Student: What surface does the binder cover on this target, the tail terminator?

The target sequence: MPRIVPASVDEWLVPHLRRSLRAEGIDAQVDVVEPPTLDAPLARPLVVVRMDGGAQSSPLTFSCQVGISVLAGARQNDALARRVASLVYAAATDMEIVLASGSPITAVDYGACTTPVGVSDDQDVARRYMTVSYLVVGSW

The starting nanobody: QVQLVETGGGLVQPGGSLRLSCTASGFIYGLGLATWYRQAPGKQRELVAVINPAGDRINYTDSVRGRFTISRDNTKNMVYLQMNSLKPEDTAVYYCNVLLNESWGQGTQVTVSS

Here is the predicted structure of the unmutated complex.
């Protein structure tokens, strides 16, 4: 039996989100690391994808929790952040990601996903946070 | 609940070929990750092949690589295992599994005997 390694879901998900937002006319930065300081006002929306852990659910599969932050606009003007976050959530939970080329995702665990909510930020940006949960096949 | 039926097994001489089929029925929206396992008498069940929902992430255990081919037809909820260049050590009951951790079928016996 070959050894099964956990998949790097973010390596697939980041390009998917960037492409999905561009298809909606949104030029966003999509990344796995949030800059320590933001250059507000942001020149474009920032989407940060964080692998929040998971568990091995079988010899071949893992549950995978992903936290996603969307930063845009200003604290008192959150319209863009709300729109971008909704589009990100839709792209990250779209059933077609299971069938997409190269996708390690075998199922979306809709009951464990949380829709975007506003989160306070010390910087003058609007921030929204969501979580998405997947069943993922490991590498072999 | 998904019901699995494996077919296509039989008795074959070394060097021969068989094509196994797995039919899935029940409440599923698609087959998800699909696998073939086998269990020889007195041995633990071992993984043989795996294919993702899209059909483009495929892997095999080393002893069958190059001889066996897993494929799927999502429109028919079918998974296949084409077995070529069969050897006596391939003798086992073969099981498919779809939708991880659901249930197992009865399997299909493959016997390779000179």
């Amino acid at each position: 039996m070959p050894r099964i390694v956990p998949a790097s879901v973010d390596e697939w998900l980041v390009p998917h989100l960037r492409r999905s937002l561009r298809a909606e006319g949104i030029d966003a930065q999509v990344d796995v690391v949030e800059p320590p300081t933001l250059d507000a006002p942001l020149a474009r929306p920032l989407v940060v994808v964080r692998m929040d852990g998971g568990a091995q659910s079988s010899p071949l599969t893992f549950s995978c929790q992903v936290g996603i932050s969307v930063l845009a606009g200003a604290r008192q003007n959150d319209a863009l952040a709300r729109r971008v976050a909704s589009l990100v959530y839709a792209a990250a939970t779209d059933m077609e990601i299971v069938l997409a080329s190269g996708s390690p995702i075998t199922a979306v665990d809709y009951g464990a996903c949380t829709t975007p909510v506003g989160v306070s930020d010390d910087q003058d940006v609007a921030r929204r946070y969501m979580t998405v949960s997947y069943l993922v096949v490991g590498s072999w | 609940q998904v019901q699995l039926v494996e077919t296509g097994g039989g008795l074959v001489q070394p060097g021969g070929s068989l094509r196994l089929s797995c039919t899935a029925s029940g409440f599923i929206y698609g087959l998800g990750l699909a696998t073939w396992y086998r269990q020889a008498p007195g041995k633990q069940r071992e993984l043989v092949a795996v294919i993702n929902p899209a059909g483009d992430r495929i892997n095999y255990t080393d002893s069958v690589r190059g001889r066996f081919t897993i494929s799927r037809d999502n429109t028919k909820n079918m998974v296949y295992l084409q077995m070529n260049s069969l050897k006596p050590e391939d003798t086992a009951v073969y099981y498919c599994n779809v939708l991880l951790n659901e249930s197992w079928g009865q399997g299909t016996q493959v016997t390779v005997s000179s």

Tutor: It is a patch of loops, including both ends of the chain, with some strand and helix residues. All structures and outcomes here come from computation, not from measurements of binding. Numbering runs sequentially along each chain, not by an antibody scheme.

Student: The first design takes binder Asn52 to Arg and Asn59 to Thr, both in CDR2. What do those asparagines touch?

Tutor: That is unknown, because the starting nanobody cannot be placed reliably. The design ranks worse, and its placement is also uncertain, so contacts offer no explanation. The start remains our baseline, the best design so far.

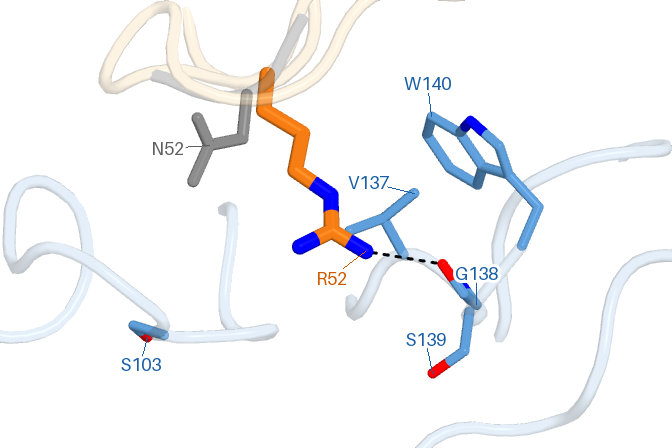
Binder Asn52 to Arg near target Ser103 and Val137 through Trp140, with the old side chain gray, the new one orange and target residues blue. Dashes in these pictures mark polar contacts in a single prediction; the text counts only contacts that most of the models share.

Student: What about binder Leu100 to Thr in CDR3, where the old contacts are likewise unknown?

Tutor: The ranking hardly moves, so leucine stays. The threonine makes no lasting contact with the target, which may be why.

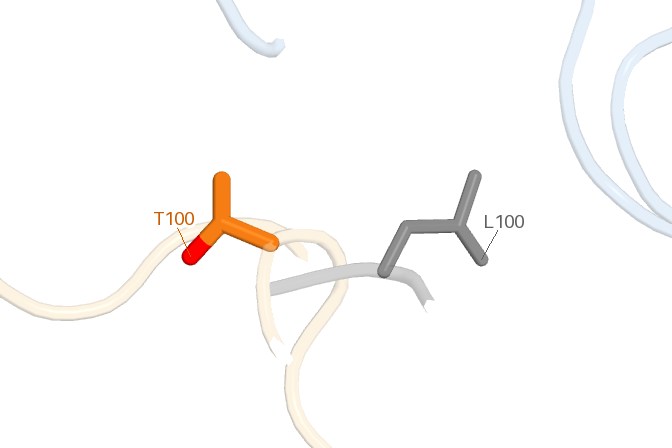
Binder Leu100 to Thr, with the old binder laid onto the new pose and no target residue close enough to draw.

Student: And binder Leu33 to Arg in CDR1, with Ala54 to Trp in CDR2?

Tutor: Neither old residue has known partners. The pair is computed to be unfavorable and is dropped. With still no trustworthy pose, the cause stays open.

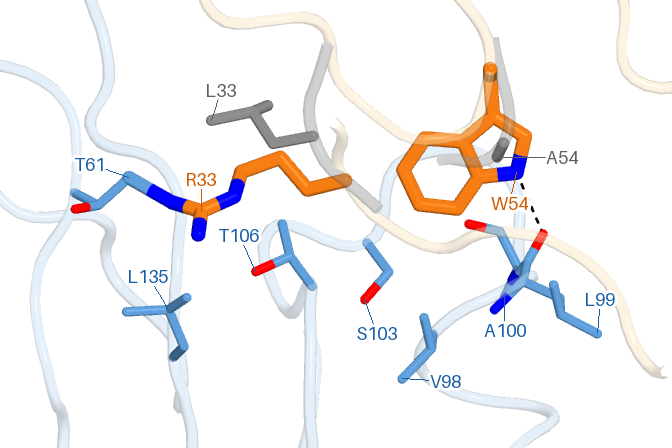
Binder Leu33 to Arg and Ala54 to Trp, with target residues including Leu99, Ser103 and Thr106.

Student: Suppose binder Leu33 to Phe is the only mutation to that unplaced start.

Tutor: The modelled interface improves, and this becomes the baseline. The binder now has a defined pose, with Phe33 against target Pro104, Thr106 and Val137. A broad, flat ring plausibly suits the nonpolar surface these loop and strand residues offer.

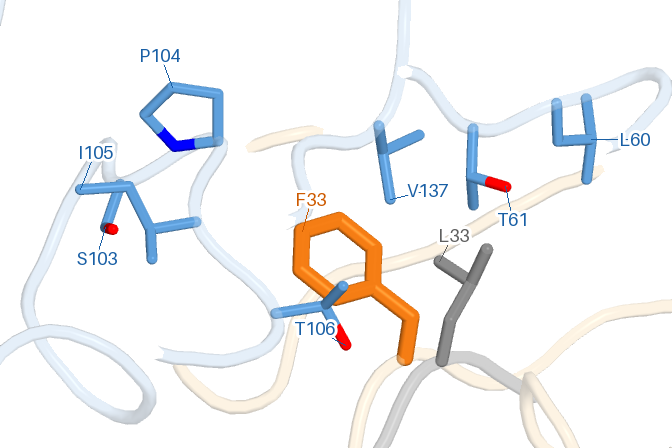
Binder Leu33 to Phe, with target residues including Pro104, Thr106 and Val137.

Student: In CDR3, binder Leu99 rests on target Thr61. How does Leu99 to Ile fare?

Tutor: It ranks better and is carried forward. Ile99 meets target Leu60 and Thr106. The two side chains are equally large and both hydrophobic, so the gain probably comes from shape, with isoleucine branching closer to the backbone.

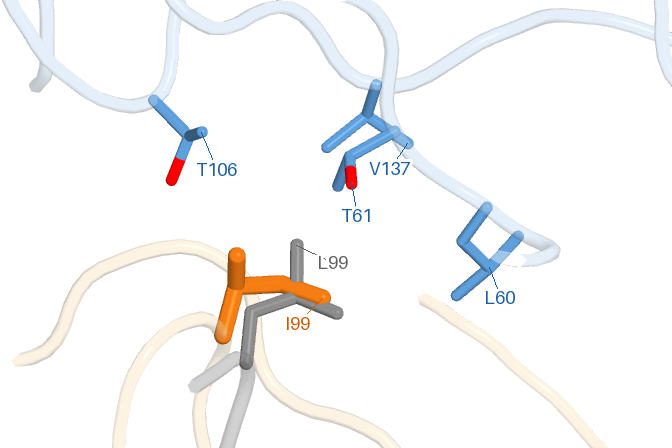
Binder Leu99 to Ile beside target Leu60, Thr61, Thr106 and Val137.

Student: Binder Asn59 lies against target Trp140 and hydrogen-bonds to it, backbone included. What does Asn59 to Ile do?

Tutor: The modelled interface deteriorates, so asparagine stays. Ile59 touches target Pro2 and Trp140, but its side chain cannot hydrogen-bond. Binder Leu47, Val50 and Tyr60 also lose their contacts with Trp140, and new contacts from binder Arg57 and Ile58 apparently fail to compensate.

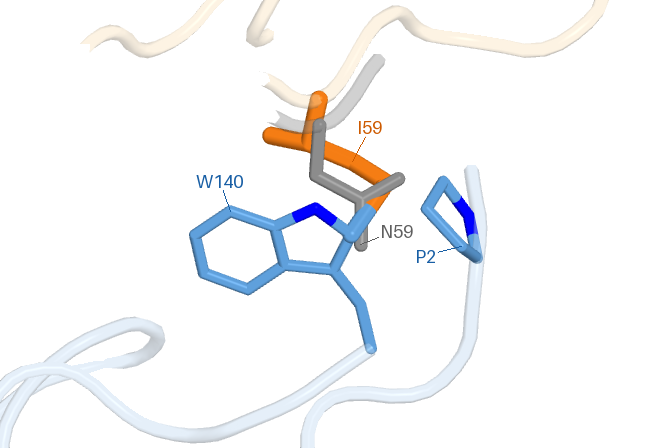
Binder Asn59 to Ile beside target Pro2 and Trp140.

Student: Binder Phe33 covers target Pro104, Thr106 and Val137. What happens with Phe33 to Pro?

Tutor: That design ranks far worse and is discarded. It has no dependable pose. Proline removes the aromatic ring and constrains the backbone, and either could be responsible.

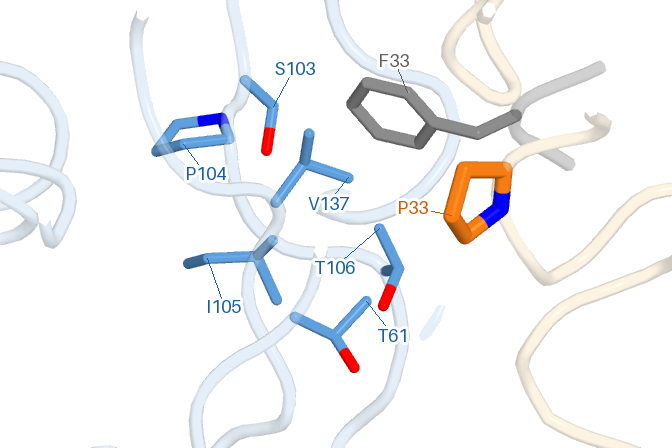
Binder Phe33 to Pro, with target residues including Pro104, Thr106 and Val137.

Student: In CDR2, binder Pro53 touches Leu99 in a target helix. How about Pro53 to Val?

Tutor: It ranks about level, leaving the baseline unchanged. Val53 reaches target Val98 as well as Leu99, and binder Asn52 gains a hydrogen bond to the backbone of target Ser103. Binder Ala54 loses its packing against target Ser101, however, so the changes may cancel.

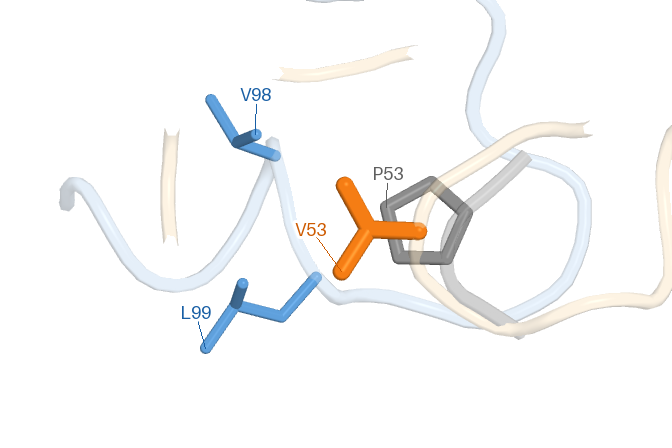
Binder Pro53 to Val beside target Val98 and Leu99.

Student: What does binder Phe33 to Met do where the ring meets target Pro104, Thr106 and Val137?

Tutor: It is computed to be strongly unfavorable, and phenylalanine stays. Of those partners, methionine keeps only Val137. Being hydrophobic seems insufficient here, as a slim, flexible chain covers less than the ring does.

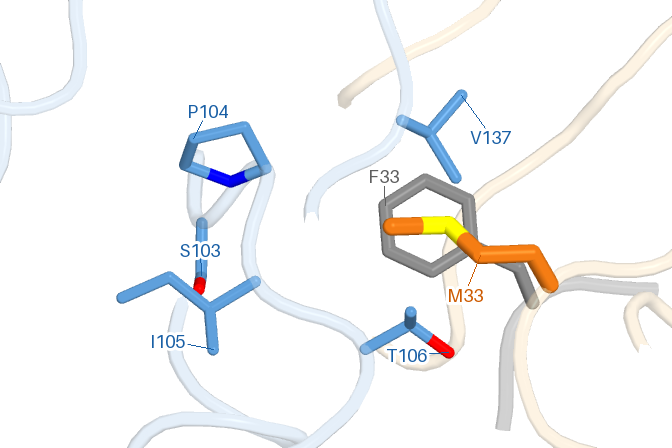
Binder Phe33 to Met near target Ser103 through Thr106 and Val137.

Student: Now take binder Asp56 to His with Asn59 to Val, both in CDR2.

Tutor: Asp56 touches target Ser101, hydrogen-bonding to it and to the Gly102 backbone, while Asn59 bonds to target Trp140. The modelled interface deteriorates sharply, and neither mutation is kept. No reliable pose remains. Disrupting both polar attachments is a likely cause, though their shares cannot be separated.

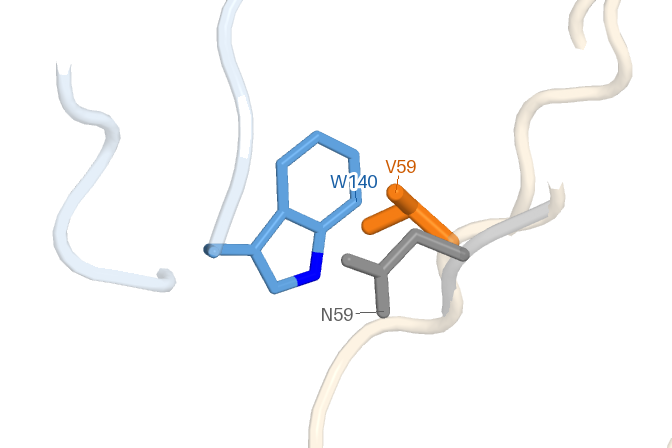
Binder Asn59 to Val near target Trp140, with the variant laid onto the earlier design's pose.

Student: What about binder Phe33 to Met together with Asn52 to Tyr?

Tutor: Phe33 sits on target Pro104, Thr106 and Val137, whereas Asn52 only grazes target Ala100, Gly102 and Ser103. The pair ranks far worse, so the baseline holds. The binder's placement becomes uncertain. Methionine alone is already very costly, so this says little about the tyrosine.

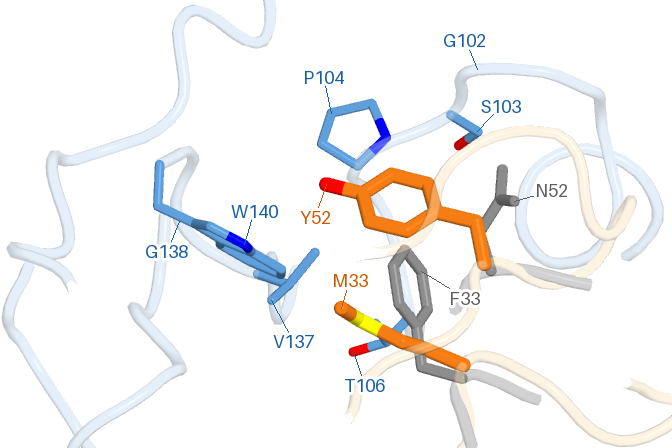
Binder Phe33 to Met and Asn52 to Tyr, with target residues including Gly102, Pro104 and Val137.

Student: Binder Gly32 in CDR1 has no regular partner, and Asn59 bonds to target Trp140. How do Gly32 to Asn and Asn59 to Arg fare?

Tutor: Together they are computed to be favorable, and both enter the baseline. Arg59 lies against target Trp140 and hydrogen-bonds to Ser139, while Asn32 just brushes target Thr106. Binder Leu31, Asn52 and Arg57 gain contacts, and Ala54 and Leu100 lose some. Arginine may suit this spot by combining a long packing surface with a polar tip, but neither mutation can be credited alone.

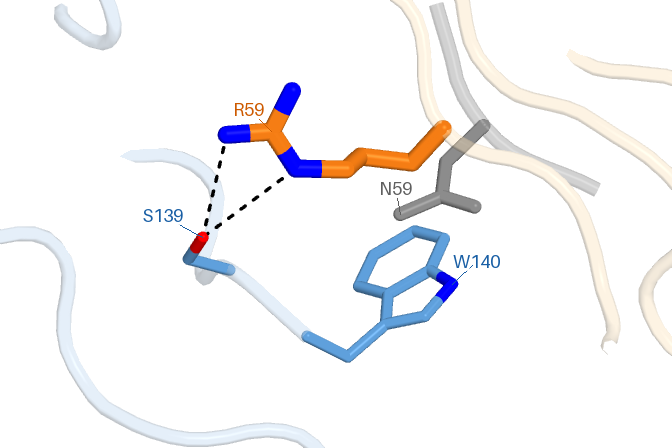
Binder Asn59 to Arg beside target Ser139 and Trp140.

Student: Binder Leu31 in CDR1 now contacts target Leu99. What comes of Leu31 to Tyr?

Tutor: The mutation is computed to be roughly neutral and is not adopted. Tyrosine keeps target Leu99 and adds Met95. The contacts do not explain why that extra reach earns nothing.

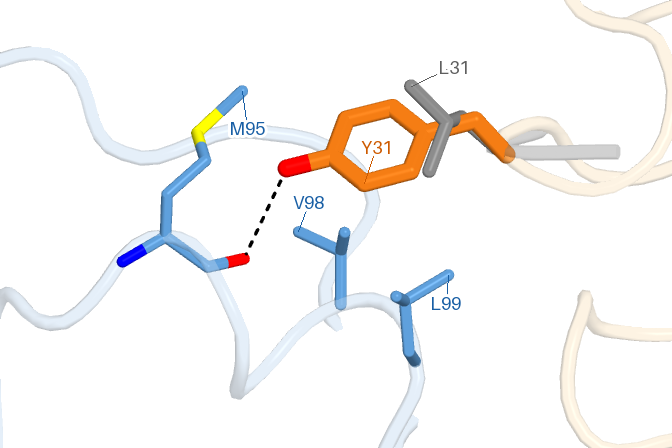
Binder Leu31 to Tyr beside target Met95, Val98 and Leu99.

Student: And binder Ala54 to Pro, where alanine only skims target Leu99, Ala100 and Ser101?

Tutor: The ranking is essentially unchanged, so alanine stays. Pro54 settles against target Leu99 and Ser101. Binder Asn32 gains a hydrogen bond, Asn52 loses one, and Arg59 shifts its bond from target Ser139 to the Trp140 backbone. It looks like an even trade.

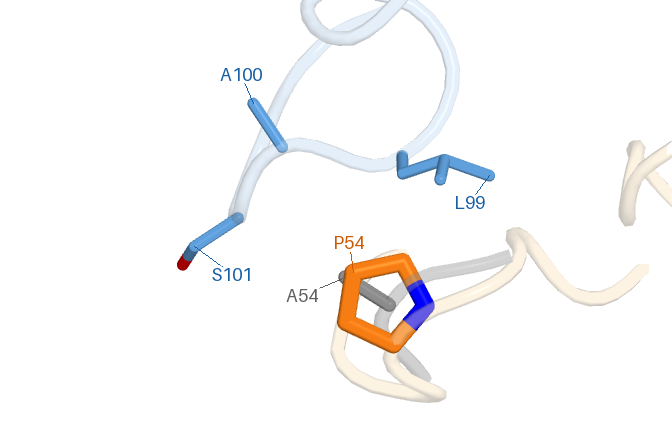
Binder Ala54 to Pro beside target Leu99, Ala100 and Ser101.

Student: Binder Pro53 still rests on target Leu99. What about Pro53 to Ala?

Tutor: The modelled interface improves, giving a new baseline. Ala53 keeps that contact. Binder Asn32 now presses against target Thr106 and bonds to its backbone, and binder Ile99 picks up target Thr61. Since valine brings no gain here, a smaller residue may be what lets the other loops settle.

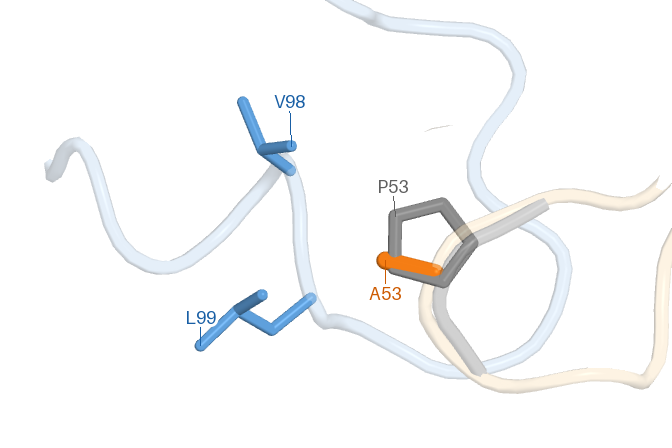
Binder Pro53 to Ala beside target Val98 and Leu99.

Student: What if binder Phe33 to Leu and Ile99 to Leu restore those starting residues?

Tutor: Phe33 covers target Pro104, Thr106 and Val137, and Ile99 now meets target Leu60, Thr61 and Val137. The reversal ranks far worse and is rejected. The pose is no longer well defined, suggesting that the later mutations cannot substitute for this pair.

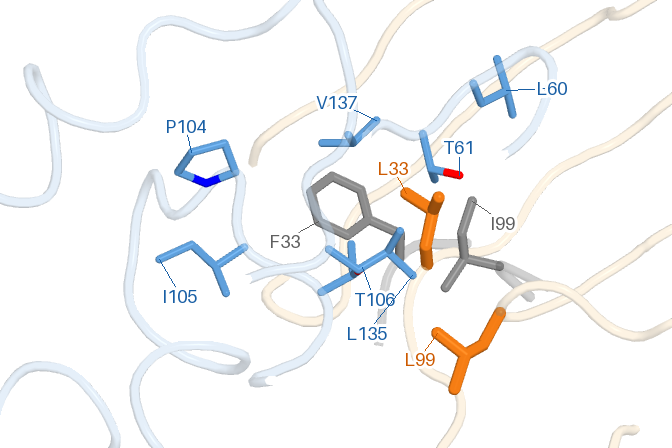
Binder Phe33 to Leu and Ile99 to Leu, with target residues including Leu60, Pro104 and Val137.

Student: Starting from those same contacts, how about binder Phe33 to Tyr and Ile99 to Glu?

Tutor: This is computed to be highly unfavorable, and the baseline stands. No convincing placement emerges. Burying a charge against target Leu60 and Val137 could be costly, as could the added hydroxyl, but this design cannot distinguish them.

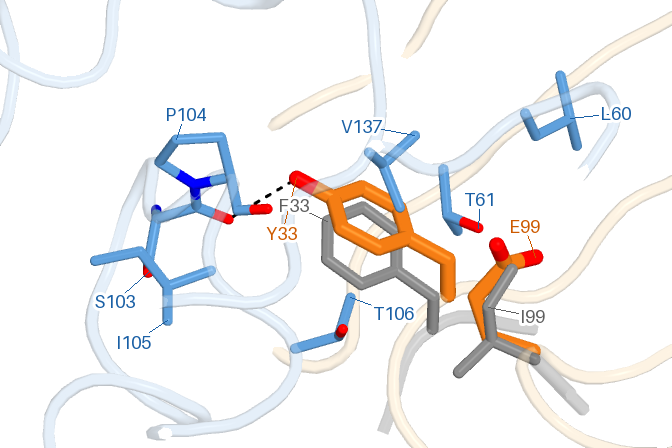
Binder Phe33 to Tyr and Ile99 to Glu, with target residues including Leu60, Thr106 and Val137.

Student: Binder Ala54 lightly touches target Leu99, Ala100 and Ser101. What does Ala54 to Tyr do?

Tutor: It ranks worse, so alanine remains. Tyrosine packs against those residues, but hydrogen bonds disappear between binder Asn32 and the target Thr106 backbone, and between binder Arg59 and target Ser139. The bulky ring may nudge the binder out of position.

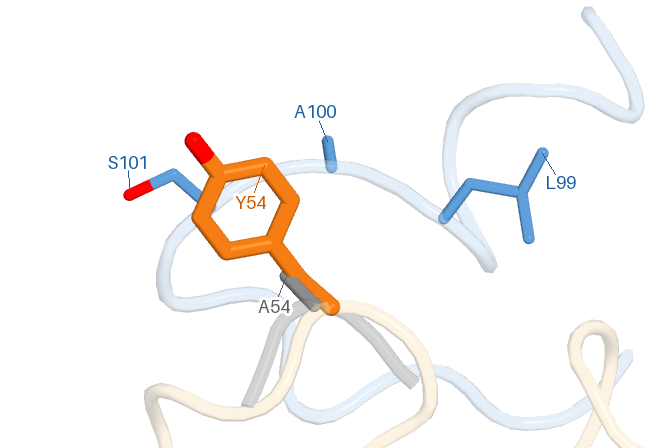
Binder Ala54 to Tyr beside target Leu99, Ala100 and Ser101.

Student: Which design is best overall?

Tutor: The one carrying Gly32 to Asn, Leu33 to Phe, Pro53 to Ala, Asn59 to Arg and Leu99 to Ile. It ranks far better than the start, and its interface is predicted with confidence.

Its sequence: QVQLVETGGGLVQPGGSLRLSCTASGFIYGLNFATWYRQAPGKQRELVAVINAAGDRIRYTDSVRGRFTISRDNTKNMVYLQMNSLKPEDTAVYYCNVILNESWGQGTQVTVSS

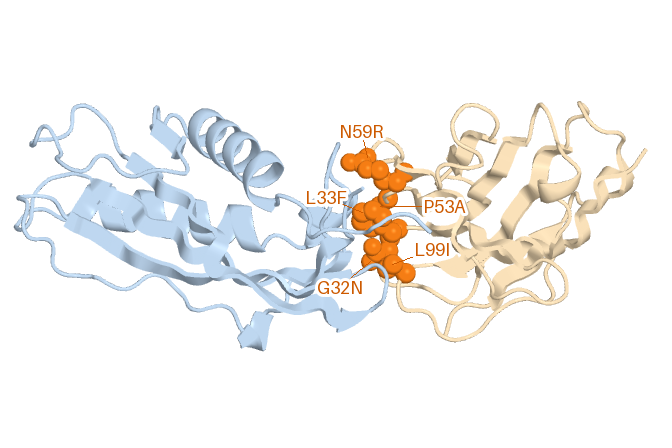
The whole final complex, with the target pale blue, the binder pale orange and side chains that differ from the start as orange spheres.

Student: So what does this target want from a binder?

Tutor: The predictions favor hydrophobic side chains of particular shapes: binder Phe33 over target Pro104, Thr106 and Val137, and binder Ile99 against target Leu60, Thr61 and Val137. They also favor a small alanine at binder position 53, next to target Leu99.

Around these, the preferred design uses polar side chains, with binder Asn32 bonding to target Thr106, Asp56 to target Ser101 and Gly102, and Arg59 to target Ser139, though their individual worth is unresolved. Binder Leu47, Val50, Arg59 and Tyr60 gather around target Trp140.

The predictions argue against leucine, methionine or proline at binder position 33, nonpolar isoleucine at 59, and bulky tyrosine at 54. Extra packing around target Leu99 brings no computed gain by itself, so they favor preserving the ring's fit and the surrounding hydrogen bonds over adding bulk.